# A nanobody against a Carangaria CARD domain-containing protein

The surface this nanobody covers on the Carangaria CARD domain-containing protein is largely helical, bordered by the two ends of the target chain. All structures and binding outcomes here come from computation, not experiment.

Target sequence: MASKNLASVRTDFIDSVSEPLLHKLLDKLLECKVVTQDELEDAGTQKTRADKARVVINTVLRKGPKACAALIAALCEEDQCLSTKLKLM

Starting nanobody: QVQLVESGGALVQPGGSLRLSCAASGFTSRPLIIRWYRQAPGKEREWVAGMLVSKNLTSYEDSVKGRFTISRDDARNTVYLQMNSLKPEDTAVYYCNVLDDSDYWGQGTQVTVSS

Residues are numbered sequentially along each chain, not by an antibody scheme. At the start, the binder's CDR1 lies against target Ala69, Ala73 and Met89, CDR2 runs from Ala73 to Thr84, and CDR3 reaches Met1, Ala2, Lys66 and Ile72. Each trial makes one or two swaps in the template, meaning the best design so far.

## The helical face and the target's C-terminus

Predicted binding after G50Y is far worse than that of the template. Binder Gly50, in CDR2, only grazes target Met89, and with tyrosine there the model finds no reliable pose. The swap adds a large ring and a hydroxyl, but the contacts do not reveal what goes wrong.

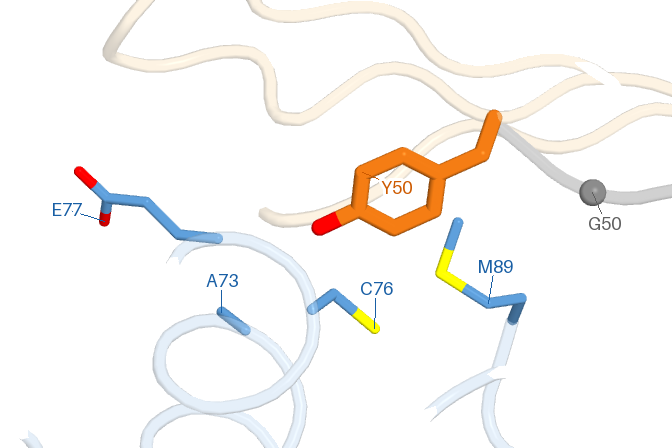
G50Y beside target Cys76 and Met89, with the old side chain gray, the new one orange and target residues blue. Dashes in these pictures mark polar contacts in a single prediction; the description keeps to bonds found in a majority of the models.

The short version for I33L/D100S: likely better binding. In CDR1, Leu33 keeps isoleucine's packing on target Met89 and adds Cys76, perhaps because branching farther from the backbone suits these sulfur-containing side chains. In CDR3, Asp100 brushes target Ala2 and Ala69, while serine brushes only Ala69. Binder Asp103 also gains a hydrogen bond to the target's Ala2 backbone. Neither swap can be credited alone, and both enter the template.

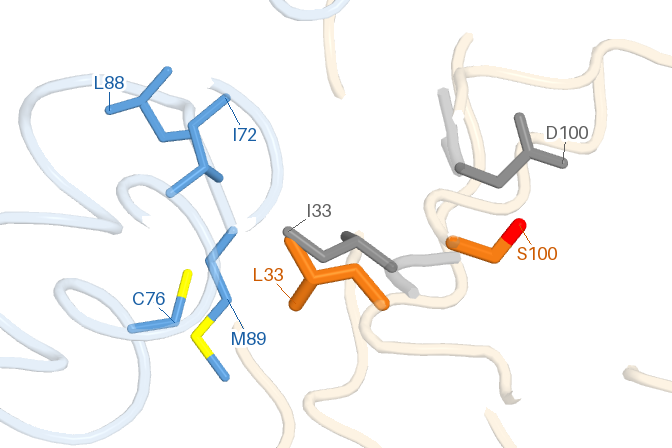
I33L/D100S, with target Ile72, Cys76, Leu88 and Met89.

With L33F/S100L, the binder is expected to bind far more weakly than the template. Phenylalanine replaces the CDR1 leucine lying on target Cys76 and Met89, and leucine replaces the CDR3 serine skimming Ala69. No dependable pose results. Both side chains grow, so crowding at either site is plausible.

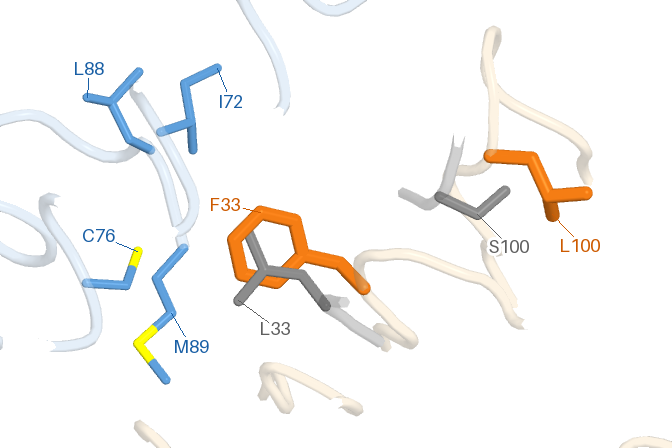
L33F/S100L, with target Ile72, Cys76, Leu88 and Met89.

After L52N, the computed affinity is much lower. Binder Leu52, in CDR2, packs on target Cys76 and Glu77, whereas the asparagine variant has no convincing placement. Asparagine is similar in size but polar, which suggests that this spot needs a nonpolar surface against the cysteine and the glutamate's carbon stem.

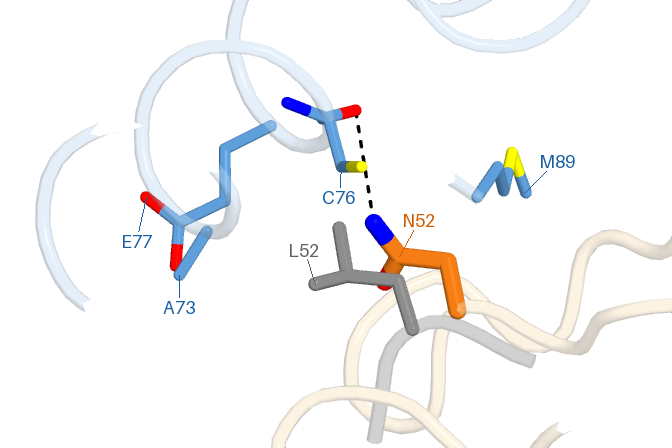
L52N among target Ala73, Cys76, Glu77 and Met89.

The binder carrying T58I/L99W is predicted to fall far short of the template. In CDR2, Thr58 hydrogen-bonds to target Gln80 through its backbone, which isoleucine could in principle also do. In CDR3, Leu99 packs on target Ala69 and Ile72. The variant cannot be placed with confidence. Tryptophan may fit that aliphatic patch poorly, though the two swaps are not separated.

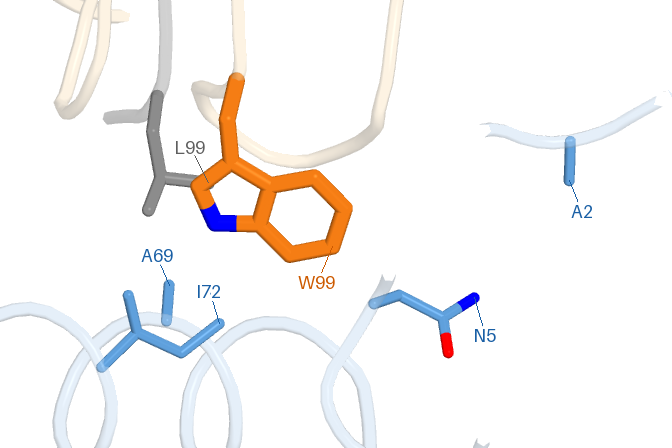
L99W near target Ala2, Asn5, Ala69 and Ile72.

Modelled binding after L33Y/L52W is far worse than the template's. Both binder leucines rest on target Cys76, with Leu33 also reaching Met89 and Leu52 reaching Glu77. Replacing them leaves the pose unresolved, possibly because two aromatic rings cannot share that space.

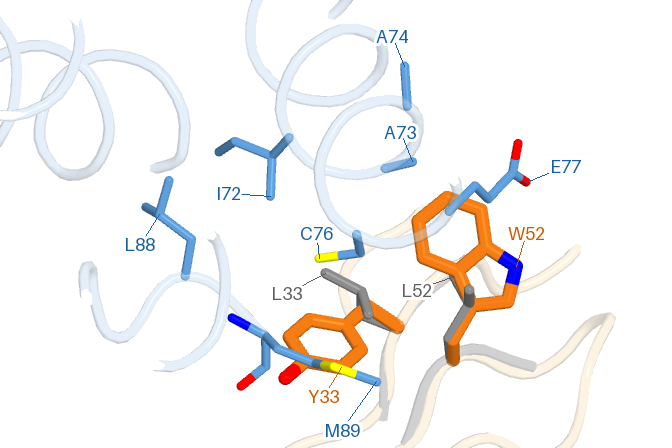
L33Y/L52W laid onto the template's pose, around target Ala73, Cys76, Glu77 and Met89.

## The CDR2 contacts and the target's N-terminus

For L52S/D103I, the forecast is much worse binding. Serine shortens the CDR2 side chain covering target Cys76 and Glu77. Isoleucine replaces CDR3's Asp103, which packs on target Met1 and hydrogen-bonds to the Ala2 backbone. No trustworthy pose emerges. Lost nonpolar packing, a lost polar partner for that backbone, or both could be responsible.

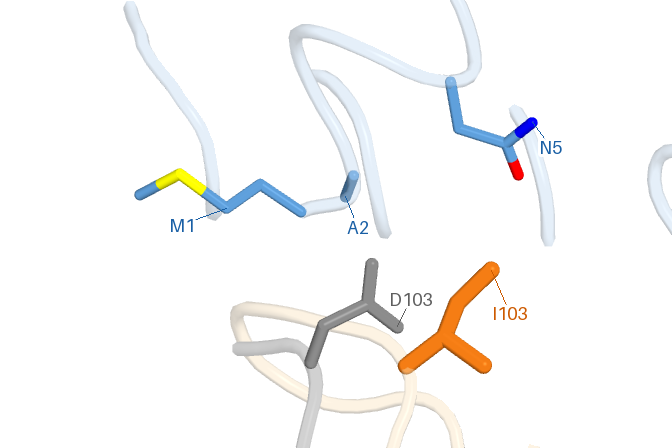
D103I beside target Met1, Ala2 and Asn5.

With L52A/D103H, the binder is predicted to bind far more weakly than the template. Alanine is nonpolar but probably too short to cover target Cys76 and Glu77. Histidine can hydrogen-bond but lacks aspartate's negative charge beside target Met1 and Ala2. The pose is again uncertain, and either swap could be the cause.

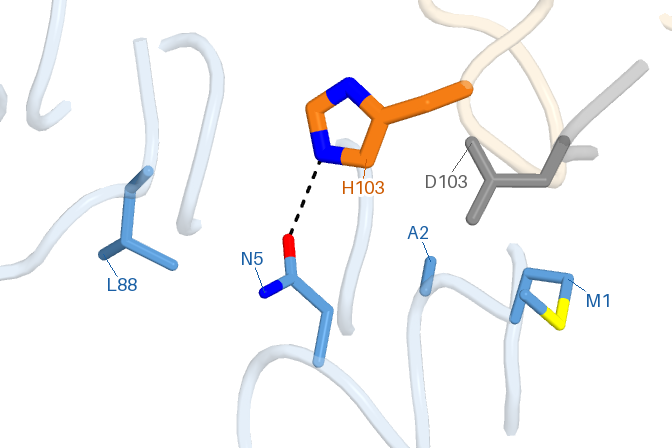
D103H beside target Met1, Ala2, Asn5 and Leu88.

After S54F/D103S, the expected affinity is lower. Binder Ser54, in CDR2, hydrogen-bonds to target Glu77, and Asp103 engages Met1 and Ala2. Neither replacement keeps a steady contact. Losing these polar links at two edges of the site probably explains the decline, which is milder than when Leu52 changes along with Asp103.

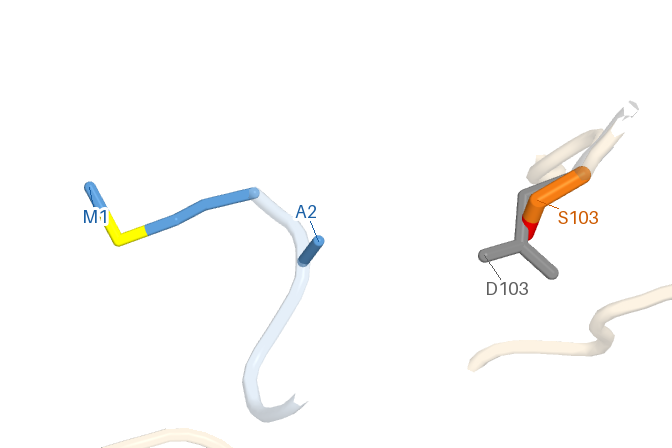
D103S next to target Met1 and Ala2.

A binder carrying L52W/L99M is modelled to underperform the template by a wide margin. The swaps remove leucines from target Cys76 and Glu77 and from Ala69 and Ile72, and no reliable pose is found. Methionine is the gentler change, so suspicion falls on tryptophan, without proof. Polar, smaller and larger replacements for binder Leu52 have now all fared badly, although only asparagine is tested alone.

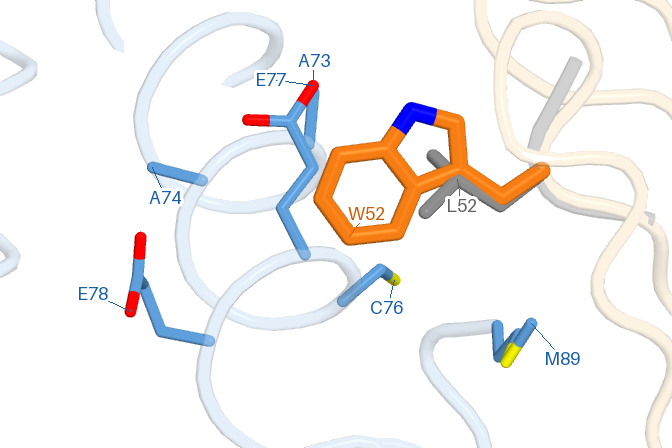
L52W laid onto the template's pose, near target Ala73, Cys76, Glu77 and Met89.

## Around target Leu88, Met89 and Glu77

Predicted binding after R35T is far below the template's. Binder Arg35, in CDR1, packs on target Met89 and hydrogen-bonds to the Leu88 backbone. The threonine variant has no settled pose, and its short side chain presumably cannot make either contact.

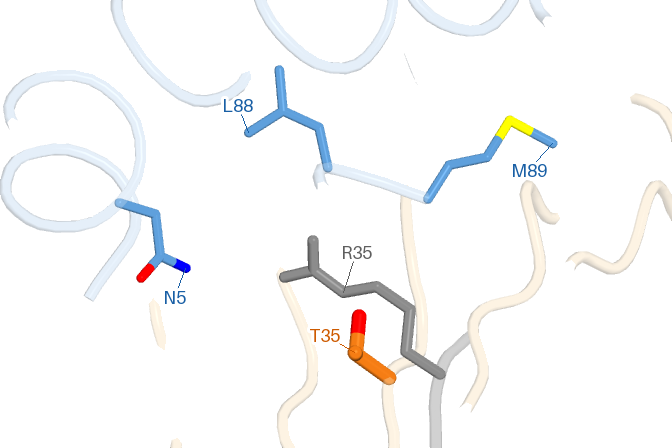
R35T facing target Asn5, Leu88 and Met89.

The short version for G50F/S54K: likely no change in binding. In CDR2, Phe50 packs on target Cys76 and Met89, where glycine hardly touches, and Lys54 trades serine's bond to target Glu77 for a salt bridge with target Glu31.

The pose shifts as well. Binder Leu32 gains packing on target Ala69, and binder Leu33 moves from Met89 to Ala73. In the binder's framework, Trp47 loses its packing on target Lys87 and its hydrogen bond to the Met89 backbone, to which binder Tyr37 now bonds. Gains and losses appear to cancel, and the template stays. A ring can therefore fit at position 50. The contrast with G50Y could reflect the hydroxyl, the accompanying lysine or the changed template.

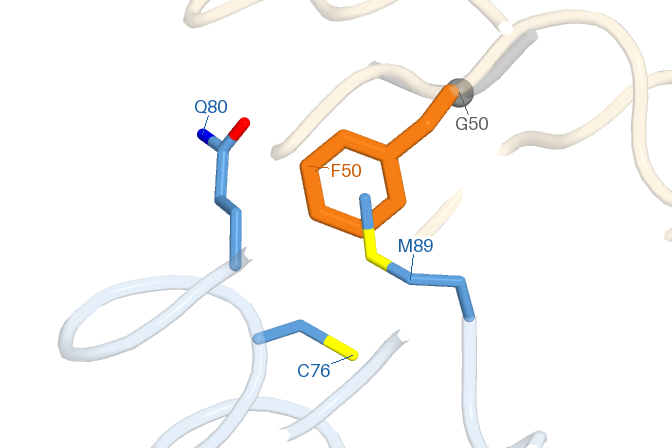
G50F near target Cys76, Gln80 and Met89, with the old binder laid onto the new pose.

With K55R, the binder is computed to bind about as strongly as the template. Lys55, in CDR2, only brushes target Glu77, while arginine hydrogen-bonds to that residue's backbone. The charge is unchanged, and a bond at the rim may gain little over bonding to water. Lysine stays.

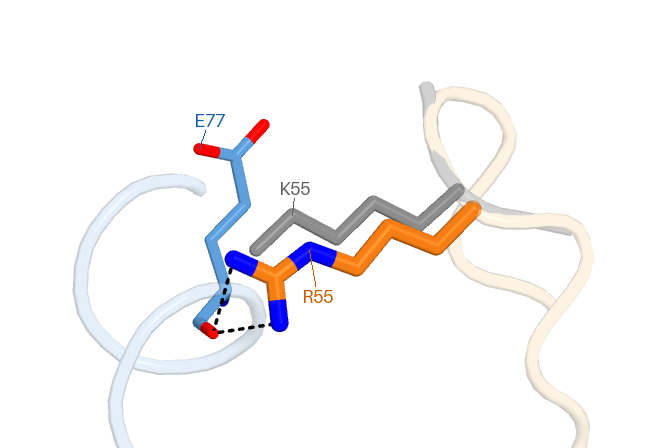
K55R beside target Glu77.

After R35Y, the predicted affinity is much lower. Tyrosine offers bulk and a hydroxyl in place of the arginine that engages target Leu88 and Met89, yet yields no credible pose. A rigid, neutral ring probably cannot follow arginine's path to the backbone.

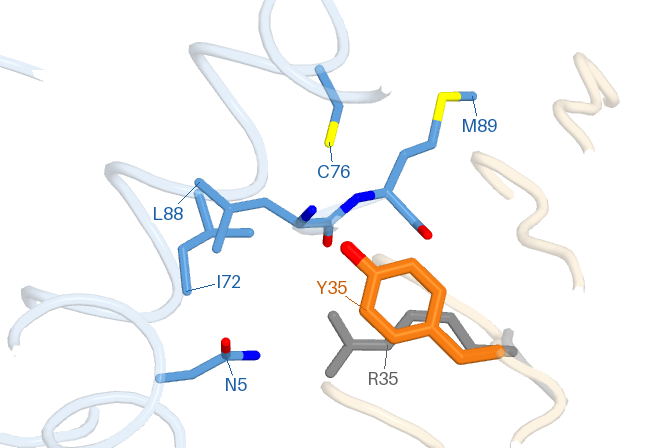
R35Y laid onto the template's pose, among target Asn5, Ile72, Cys76, Leu88 and Met89.

The binder carrying R35K is expected to bind far less well than the template. Lysine keeps the positive charge and a flexible stem, but it too leaves the pose undetermined. All three replacements point to a need for arginine's reach and flat, multi-donor guanidinium group at target Leu88 and Met89.

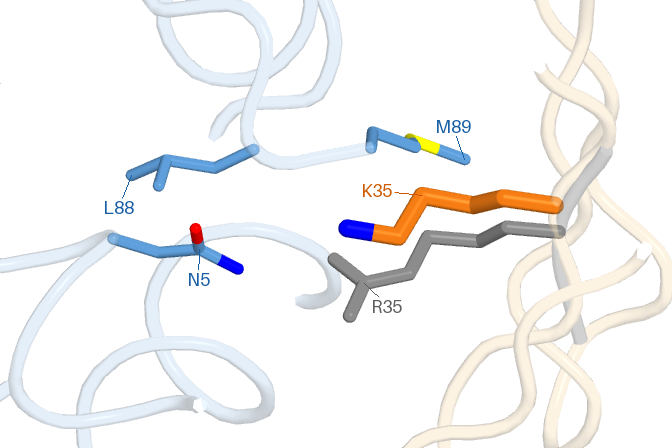
R35K facing target Asn5, Leu88 and Met89.

## From target Ala73 to Pro65

Modelled binding after P31I/L32M is better than that of the template. In CDR1, neither proline nor isoleucine at 31 touches the target steadily, and Met32 packs on target Ala73 as leucine does. Binder Leu52 gains packing on target Gln80 and binder Leu99 on Ala73, while binder Thr58 loses its backbone bond to Gln80. The loop may settle differently without proline, but the contacts do not clearly explain the gain. Both swaps join the template.

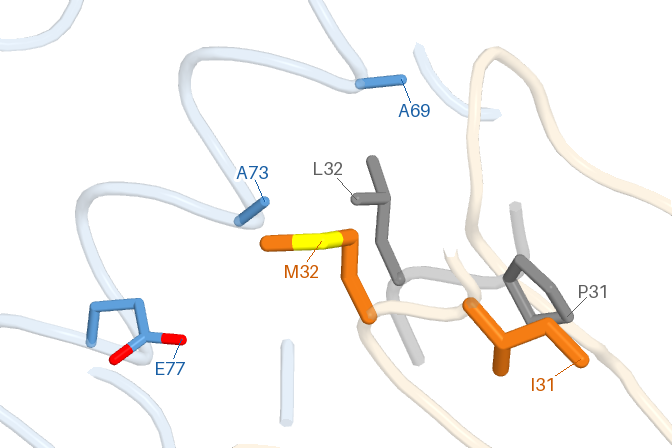
P31I/L32M near target Ala69, Ala73 and Glu77.

For S102D, the forecast is much better binding. Ser102, in CDR3, merely skims target Ala69, whereas aspartate hydrogen-bonds to the Ala2 backbone and packs on Pro65. Ala2 lies at the start of a helix, where exposed backbone NH groups typically welcome a carboxylate, a likely reason for the gain.

Elsewhere, binder Arg35 gains a hydrogen bond to target Asn5, and binder Ser59 gains one to the Met89 backbone. The added packing by Leu52 and Leu99 from the previous trial disappears, as does binder Asp103's packing on target Ala2. The swap is kept.

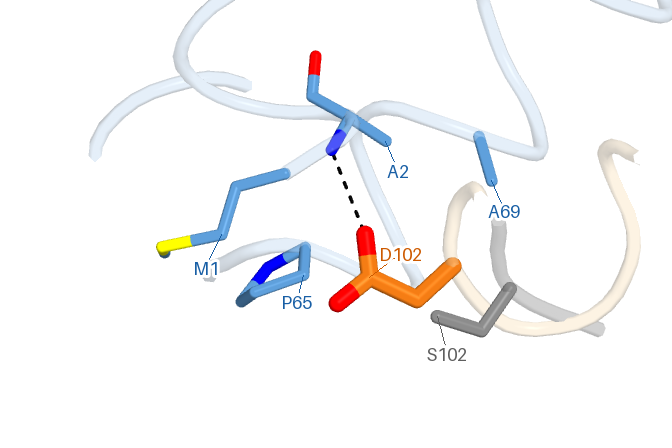
S102D among target Met1, Ala2, Pro65 and Ala69.

## The resulting interface

The best design carries P31I/L32M/I33L/D100S/S102D. It is predicted to bind far better than the starting nanobody, with a confidently modelled interface.

Final sequence: QVQLVESGGALVQPGGSLRLSCAASGFTSRIMLIRWYRQAPGKEREWVAGMLVSKNLTSYEDSVKGRFTISRDDARNTVYLQMNSLKPEDTAVYYCNVLSDDDYWGQGTQVTVSS

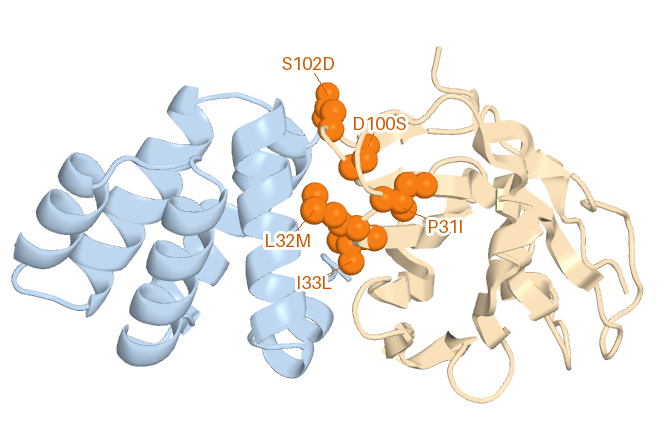
The final complex, with the target pale blue, the binder pale orange and side chains that differ from the start as orange spheres.

Across the target's helical face, the predictions favor medium-sized nonpolar side chains: binder Met32 on Ala69 and Ala73, Leu33 on Cys76, Leu52 on Cys76, Glu77 and Met89, and Leu99 on Ala69 and Ile72.

At the ends of the target chain, they favor hydrogen bonds to backbone. Binder Arg35 bonds to the Leu88 backbone and to Asn5, while binder Trp47, Gly50 and Ser59 bond to the Met89 backbone. Binder Asp102 and Asp103 engage the backbone at the N-terminus, with the clearest evidence supporting Asp102. The rim seems more permissive, accepting either lysine or arginine at binder position 55.

The predictions argue against replacing binder Arg35, even with lysine, against changing Leu52, and against tyrosine at 50. On the weaker evidence of paired swaps, they also disfavor aromatic rings at 33 and 99 and the loss of Asp103.